# Fitting a minibinder to the ubiquitin-like domain of AN1-type zinc finger protein 4

A phenylalanine on a loop is the most distinctive residue of this site on the ubiquitin-like domain of mouse AN1-type zinc finger protein 4. The site also includes isoleucines, basic side chains and a cluster of aspartates. The binder is a helical protein of 84 residues. Every structure and every verdict on binding here comes from computation, with nothing measured in an experiment.

Target sequence: MELFIETLTGTCFELRVSPFEAVISVKGKIQRLEGIPICQQHLIWNNMELEDDYCLNDYNISEGCTLKLVLAMRGG

Starting binder: SEFEEVIREAERQLREFEELFAEYAERNPEKAEELREHVEEAIENIREEIEIFREMDDEELRIRGAKGAVKEIRKLQEFLQENQ

In silico complex, binder last:
């Protein structure tokens, strides 16, 4: 399925993902595509930050949803 | 290492899923042809996930990612069985 990722600057890009895919994998794909370290990534859906160990389906994220990407300066 | 053990489990589960689909295709050839592209895409996606986890520097994080991949493969197996 396709997801859209919207950054704070308004840039929007898409990812091909599985509904059963864990959030950490989505962050890894973003790191590969945009070079943003996983530890700095915070993905927001319905005003909630997604946790790494849950899958997209646990949050009822479906085809064509847009997730917000917020960057934090947390190490490690 | 724990990461390598979890990756070996994920790869074993992926091979098992491929075998399950081959058996499904023998019993349901027309449905299998309808699903083939999606199954191939799912397999490629999981292989991409595994490579992403291998490239991670954070040991705890990549172990968690690899465990997520095992769970994802199990969900694919369940999906296949529910479509019989």
């Amino acid at each position: 399925m396709e997801l859209f990722i919207e950054t704070l600057t308004g840039t929007c890009f898409e990812l091909r993902v599985s509904p059963f895919e864990a959030v950490i994998s989505v962050k890894g794909k973003i790191q590969r595509l945009e070079g943003i370290p996983i530890c700095q990534q915070h993905l927001i859906w319905n005003n909630m930050e997604l946790e790494d160990d849950y899958c997209l389906n646990d949050y009822n994220i479906s085809e064509g949803c847009t997730l917000k990407l917020v960057l934090a300066m947390r190490g490690g | 290492s724990e990461f390598e053990e979890v990756i070996r489990e994920a790869e074993r589960q992926l091979r098992e899923f491929e075998e399950l689909f081959a058996e499904y295709a023998e019993r349901n050839p027309e449905k299998a042809e309808e699903l083939r592209e999606h199954v191939e895409e799912a397999i490629e996606n999981i292989r991409e996930e595994i490579e992403i986890f291998r490239e991670m520097d954070d040991e705890e994080l990549r172990i968690r990612g690899a465990k997520g991949a095992v769970k994802e493969i199990r969900k694919l197996q369940e999906f296949l069985q529910e479509n019989q």

Each candidate makes substitutions in the best binder so far, called the reference, and is compared with it.

## 1. What do glutamine in place of Glu49 and lysine in place of Arg64 do?

Predicted binding is far weaker. On binder helix 2, Gln49 still lies against the target's Glu21 and Ser25, and no longer brings a negative charge near Glu21. On helix 3, Arg64 forms salt bridges with target Asp52 and Asp53, whereas lysine pairs only with Asp53. That loss may matter, but the two substitutions cannot be separated.

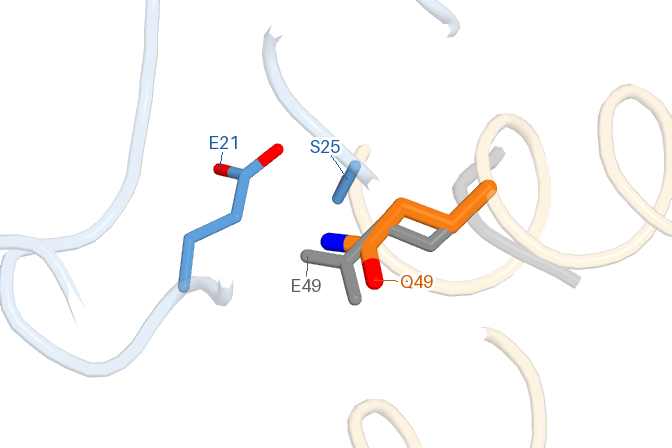
Glutamine (orange) in place of Glu49 (gray), with target Glu21 and Ser25 in blue. Throughout, dashed lines are the polar contacts of just the one model drawn; the description keeps to bonds found in a majority of the models.

## 2. How does arginine in place of Lys71 fare?

It is predicted to stabilize the complex and becomes the reference. Lys71, on helix 3, has no steady contact with the target, while arginine hydrogen bonds to the backbone of target Asp53. Its longer reach probably makes the difference.

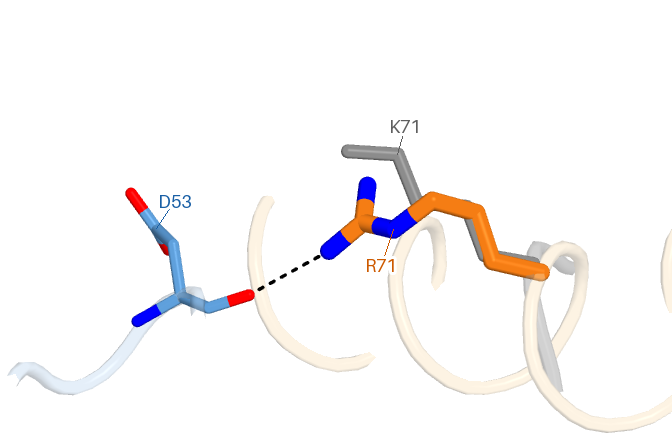
Arginine in place of Lys71, with target Asp53.

## 3. What happens with alanine in place of Arg64?

The candidate scores far below the reference. Alanine gives up the salt bridge to target Asp53 and only grazes that residue. Other contacts also go, including binder Arg71's hydrogen bond and binder Leu76's packing against target Phe20, suggesting that Arg64 helps seat helix 3.

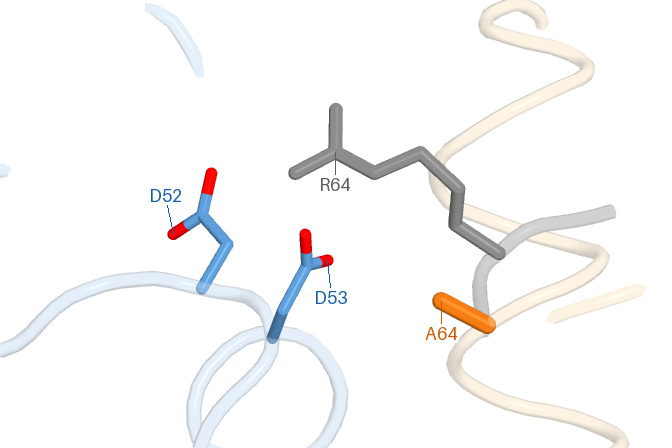
Alanine in place of Arg64, with target Asp52 and Asp53.

## 4. What follows from glycine in place of Glu72?

Predicted affinity is much lower. Glu72, on helix 3, hydrogen bonds to target Ser18 and rests against Phe20 and Glu21, despite sharing the latter's charge. Glycine hardly meets the target, and binder Arg64 loses its salt bridge. Lost contacts and a more flexible helix plausibly outweigh any relief from repulsion.

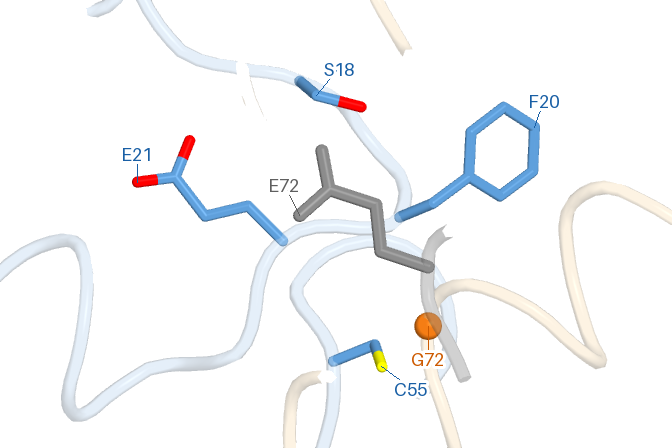
Glycine in place of Glu72, with target Ser18, Phe20, Glu21 and Cys55.

## 5. What about glutamate in place of His38 and serine in place of Glu72?

This candidate is predicted to bind better, and both substitutions join Arg71 in the reference. Ser72 hydrogen bonds to the backbone of target Phe20 and Ala22, replacing an acid that sat close to target Glu21. On helix 2, His38 had no lasting contact, and Glu38 only brushes target Pro19 and Phe20. The contacts point toward serine as the main contributor, though it is not tested alone.

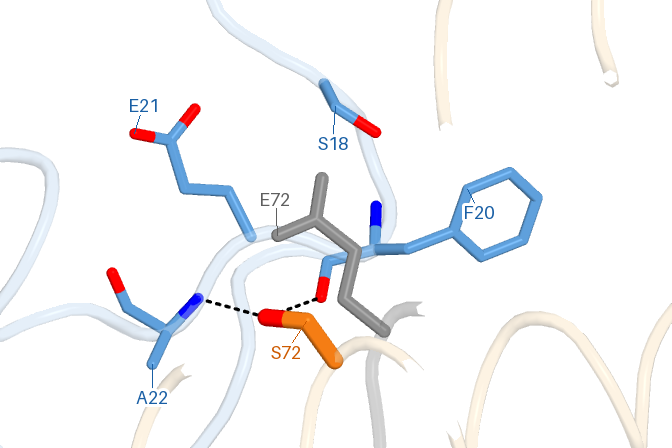
Serine in place of Glu72, with target Ser18, Phe20, Glu21 and Ala22.

## 6. What does glycine in place of Ala42 change?

Predicted binding is about the same, so the reference stays. The methyl group of Ala42, on helix 2, touches target Phe20, which glycine scarcely reaches. Binder Glu38 now settles against that ring and may compensate.

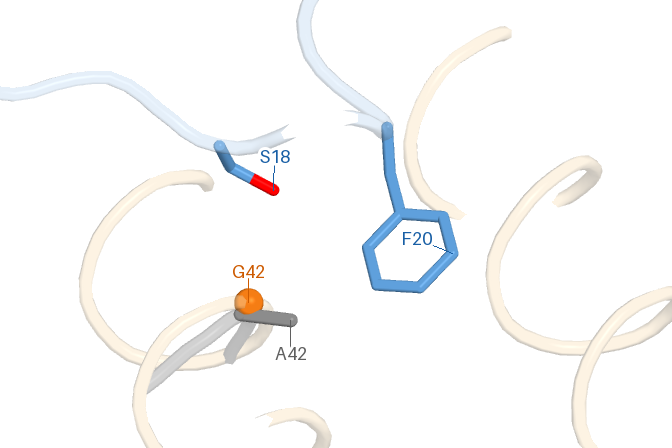
Glycine in place of Ala42, with target Ser18 and Phe20.

## 7. How do isoleucine in place of Leu61 and asparagine in place of Lys75 fare?

The pair scores about level with the reference and is not kept. On helix 3, either side chain at position 61 meets target Ile38. Asn75 preserves lysine's packing against target Phe20 and Cys55, and trades a salt bridge with Asp58 for a hydrogen bond to Asn57. The exchanges appear roughly even.

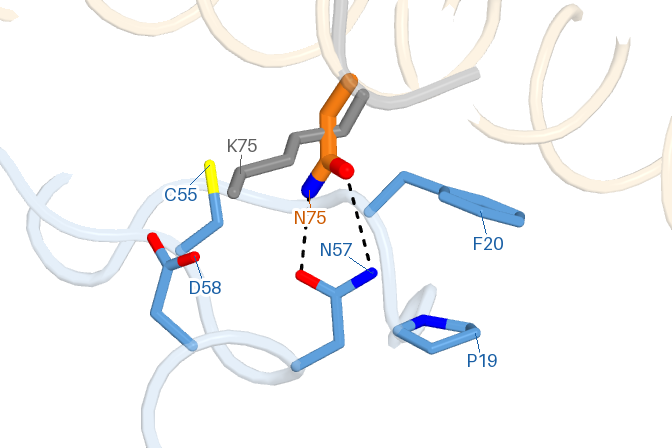
Asparagine in place of Lys75, with target Phe20, Cys55, Asn57 and Asp58.

## 8. What comes of alanine in place of Glu41 and glutamine in place of Glu48?

Predicted affinity is essentially unchanged, and the reference stands. On helix 2, alanine removes Glu41's salt bridge to target Arg16, while position 48 only skims target Lys29 and Arg32 with either side chain. The Arg16 bridge therefore seems dispensable.

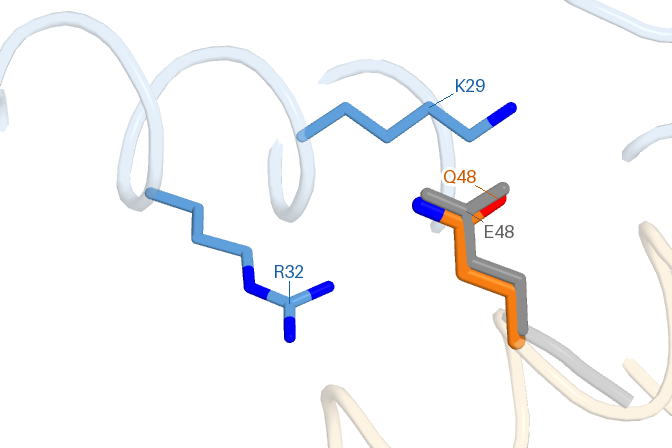
Glutamine in place of Glu48, with target Lys29 and Arg32.

## 9. What is the effect of tyrosine in place of Glu49?

The candidate is predicted to bind worse. Tyrosine lies against target Glu21 and Ser25 as glutamate does, and it removes the pairing of like charges with Glu21. The contacts do not explain the decline.

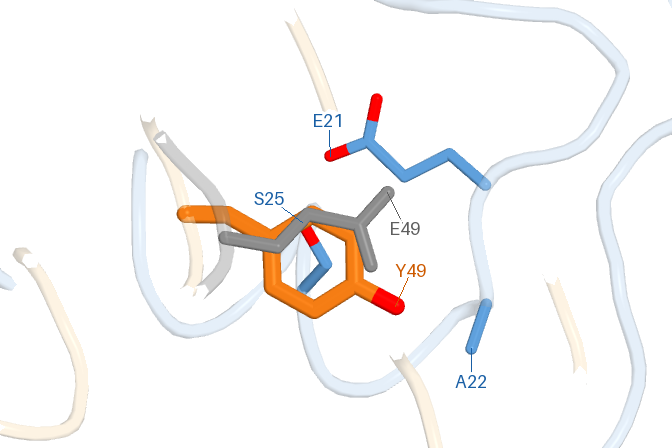
Tyrosine in place of Glu49, with target Glu21, Ala22 and Ser25.

## 10. What happens with leucine in place of Phe53 and glutamate in place of Arg64?

The result scores far below the reference, and no reliable bound arrangement emerges. In the reference, Phe53 on helix 2 covers target Ile24, Ser25 and Ile38, while Arg64 leans on target Ile24 and pairs with Asp52. Glutamate would probably be repelled by the nearby aspartates, but either substitution could be responsible.

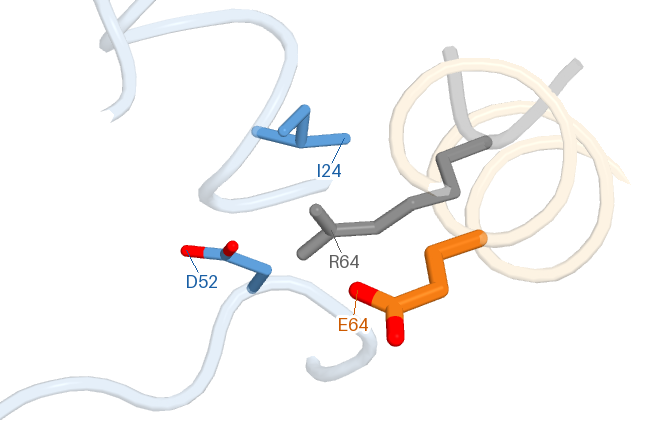
Glutamate in place of Arg64, with target Ile24 and Asp52.

## 11. What does arginine in place of Glu38 do?

It leaves predicted binding much as it was and is not carried forward. Glu38 lies at the fringe of target Pro19 and Phe20, and arginine finds no steady partner. Tolerance of a charge reversal suggests that this position contributes little.

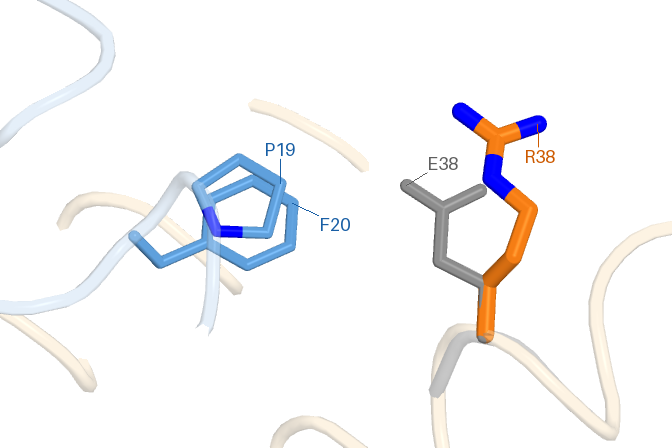
Arginine in place of Glu38, with target Pro19 and Phe20.

## 12. How does leucine in place of Phe53 fare alone?

It is predicted to destabilize the complex greatly. Leucine retains contact with target Ile24 but loses Ser25 and Ile38, and binder Ala42 and Glu49 slip away from target Phe20 and Glu21, respectively. The broad ring seems to span a patch that leucine cannot. This substitution suffices for a large loss, so candidate 10 does not establish the cost of glutamate at position 64.

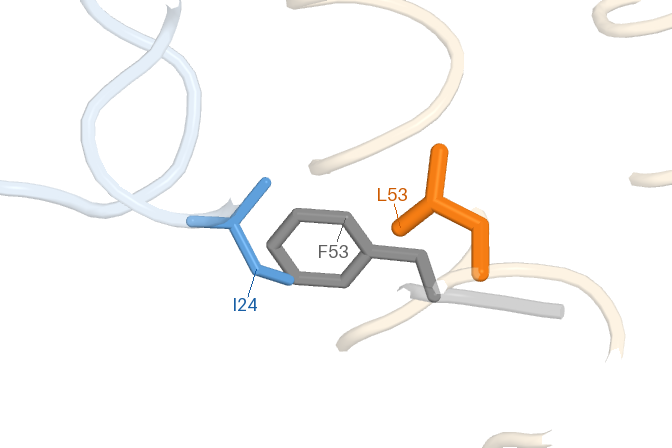
Leucine in place of Phe53, with target Ile24 and the old binder laid onto the new pose.

## 13. What about tryptophan in place of Ser72?

Predicted binding is far weaker, and the binder cannot be placed on the target with confidence. Serine sits close enough to hydrogen bond to the backbone of target Phe20 and Ala22. A bulky indole probably cannot fit there, and it lacks serine's hydroxyl.

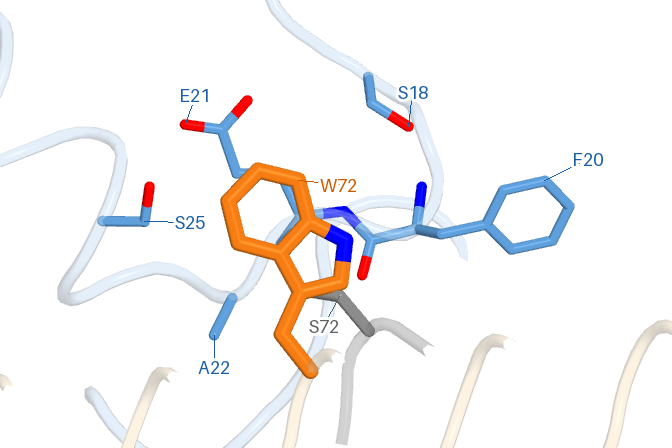
Tryptophan in place of Ser72, with target Ser18, Phe20, Glu21, Ala22 and Ser25.

## 14. What do glutamine in place of Glu41 and phenylalanine in place of Glu49 change?

Predicted affinity is lower. Gln41 turns the salt bridge with target Arg16 into a hydrogen bond, and Phe49 keeps glutamate's packing against target Glu21 and Ser25. Candidates 8 and 9 make the ring at position 49 the likelier cause, although this pair cannot prove it.

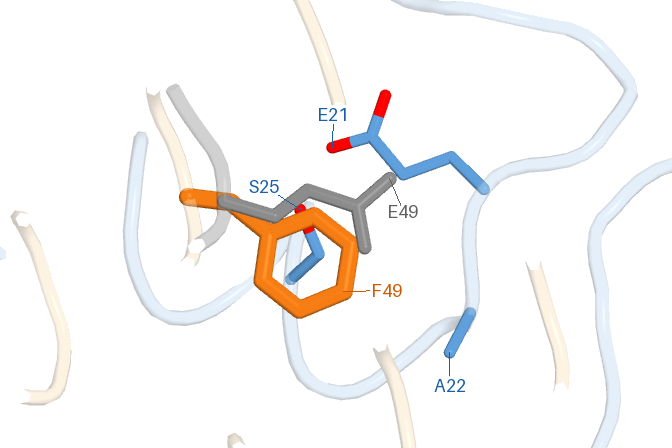
Phenylalanine in place of Glu49, with target Glu21, Ala22 and Ser25.

## 15. What follows from phenylalanine in place of Arg64 and glutamine in place of Leu76?

This candidate scores far below the reference, with a modelled complex too uncertain to read. Phenylalanine cannot reproduce Arg64's salt bridge to target Asp52, and glutamine puts a polar group where Leu76, on helix 3, meets target Phe20. Either or both may account for the loss.

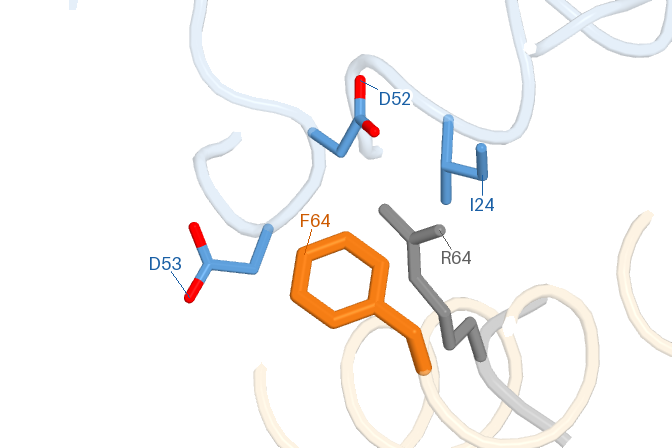
Phenylalanine in place of Arg64, with target Ile24, Asp52 and Asp53.

## 16. How do arginine in place of Glu49 and methionine in place of Leu76 fare?

Together they are predicted to bind much worse. Arg49 stays against target Glu21 and Ser25, removes the like charge and adds a hydrogen bond to Ser25. Met76 meets target Phe20 as leucine does, although binder Ala42 loses touch with that ring. These modest changes leave so large a drop unexplained.

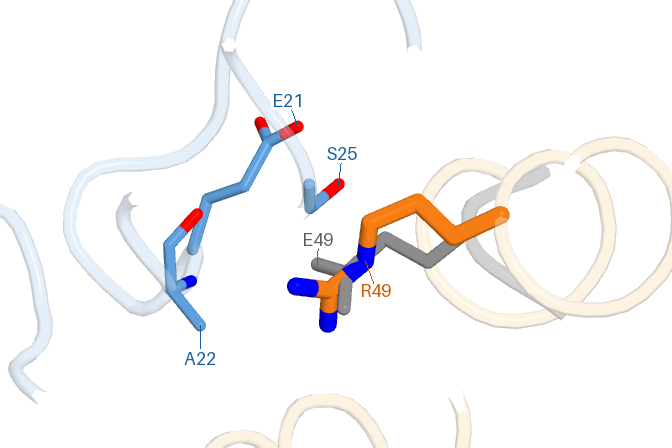
Arginine in place of Glu49, with target Glu21, Ala22 and Ser25.

## 17. What is the effect of tryptophan in place of Asn45?

It is predicted to destabilize the complex severely. Asn45, on helix 2, touches target Ser18 and hydrogen bonds to Glu21 and Lys29. Tryptophan lies across target Arg16, Ser18 and Lys29 but loses those bonds. The spot seems to suit a compact amide that can both donate and accept hydrogen bonds.

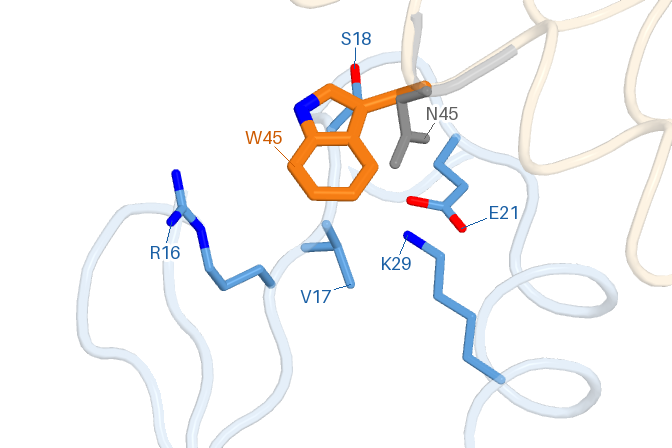
Tryptophan in place of Asn45, with target Arg16, Val17, Ser18, Glu21 and Lys29.

## Which design scores best overall?

Candidate 5 does, carrying glutamate in place of His38, arginine in place of Lys71 and serine in place of Glu72. It is predicted to bind better than the starting design, and its interface is modelled with confidence.

Final binder: SEFEEVIREAERQLREFEELFAEYAERNPEKAEELREEVEEAIENIREEIEIFREMDDEELRIRGAKGAVRSIRKLQEFLQENQ

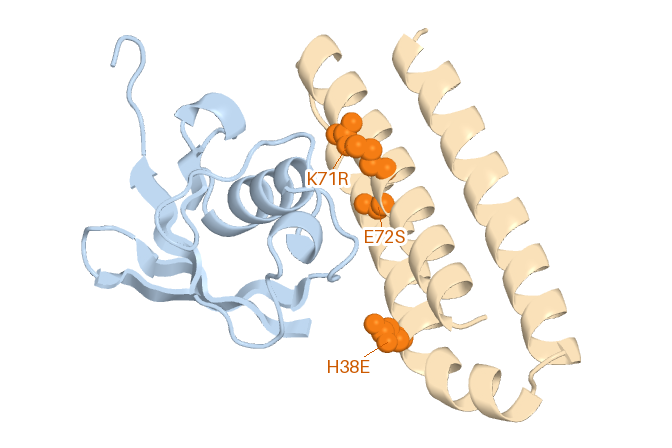
The final complex, with the target pale blue, the binder pale orange and side chains that differ from the start as orange spheres.

## What does this target want from a binder?

On binder helix 2, the predictions favor an aromatic ring at position 53, spanning target Ile24, Ser25 and Ile38, and a small amide at 45, bonding to target Glu21 and Lys29. They also favor keeping Glu49 despite its acidic neighbor on the target, since every candidate that replaces it scores lower.

On helix 3, they favor arginines at 64 and 71, facing target Asp52 and Asp53, and a small hydrogen-bonding side chain at 72 beside the target's loop backbone. Binder Leu76 and Phe79 help surround target Phe20, though their individual contributions are untested. Binder positions 38, 41, 42, 48, 61 and 75 appear tolerant of the substitutions in the candidates that score level.

The predictions argue against shrinking Phe53, removing the charged side chain of Arg64, putting glycine at 72, or placing tryptophan at 45 or 72.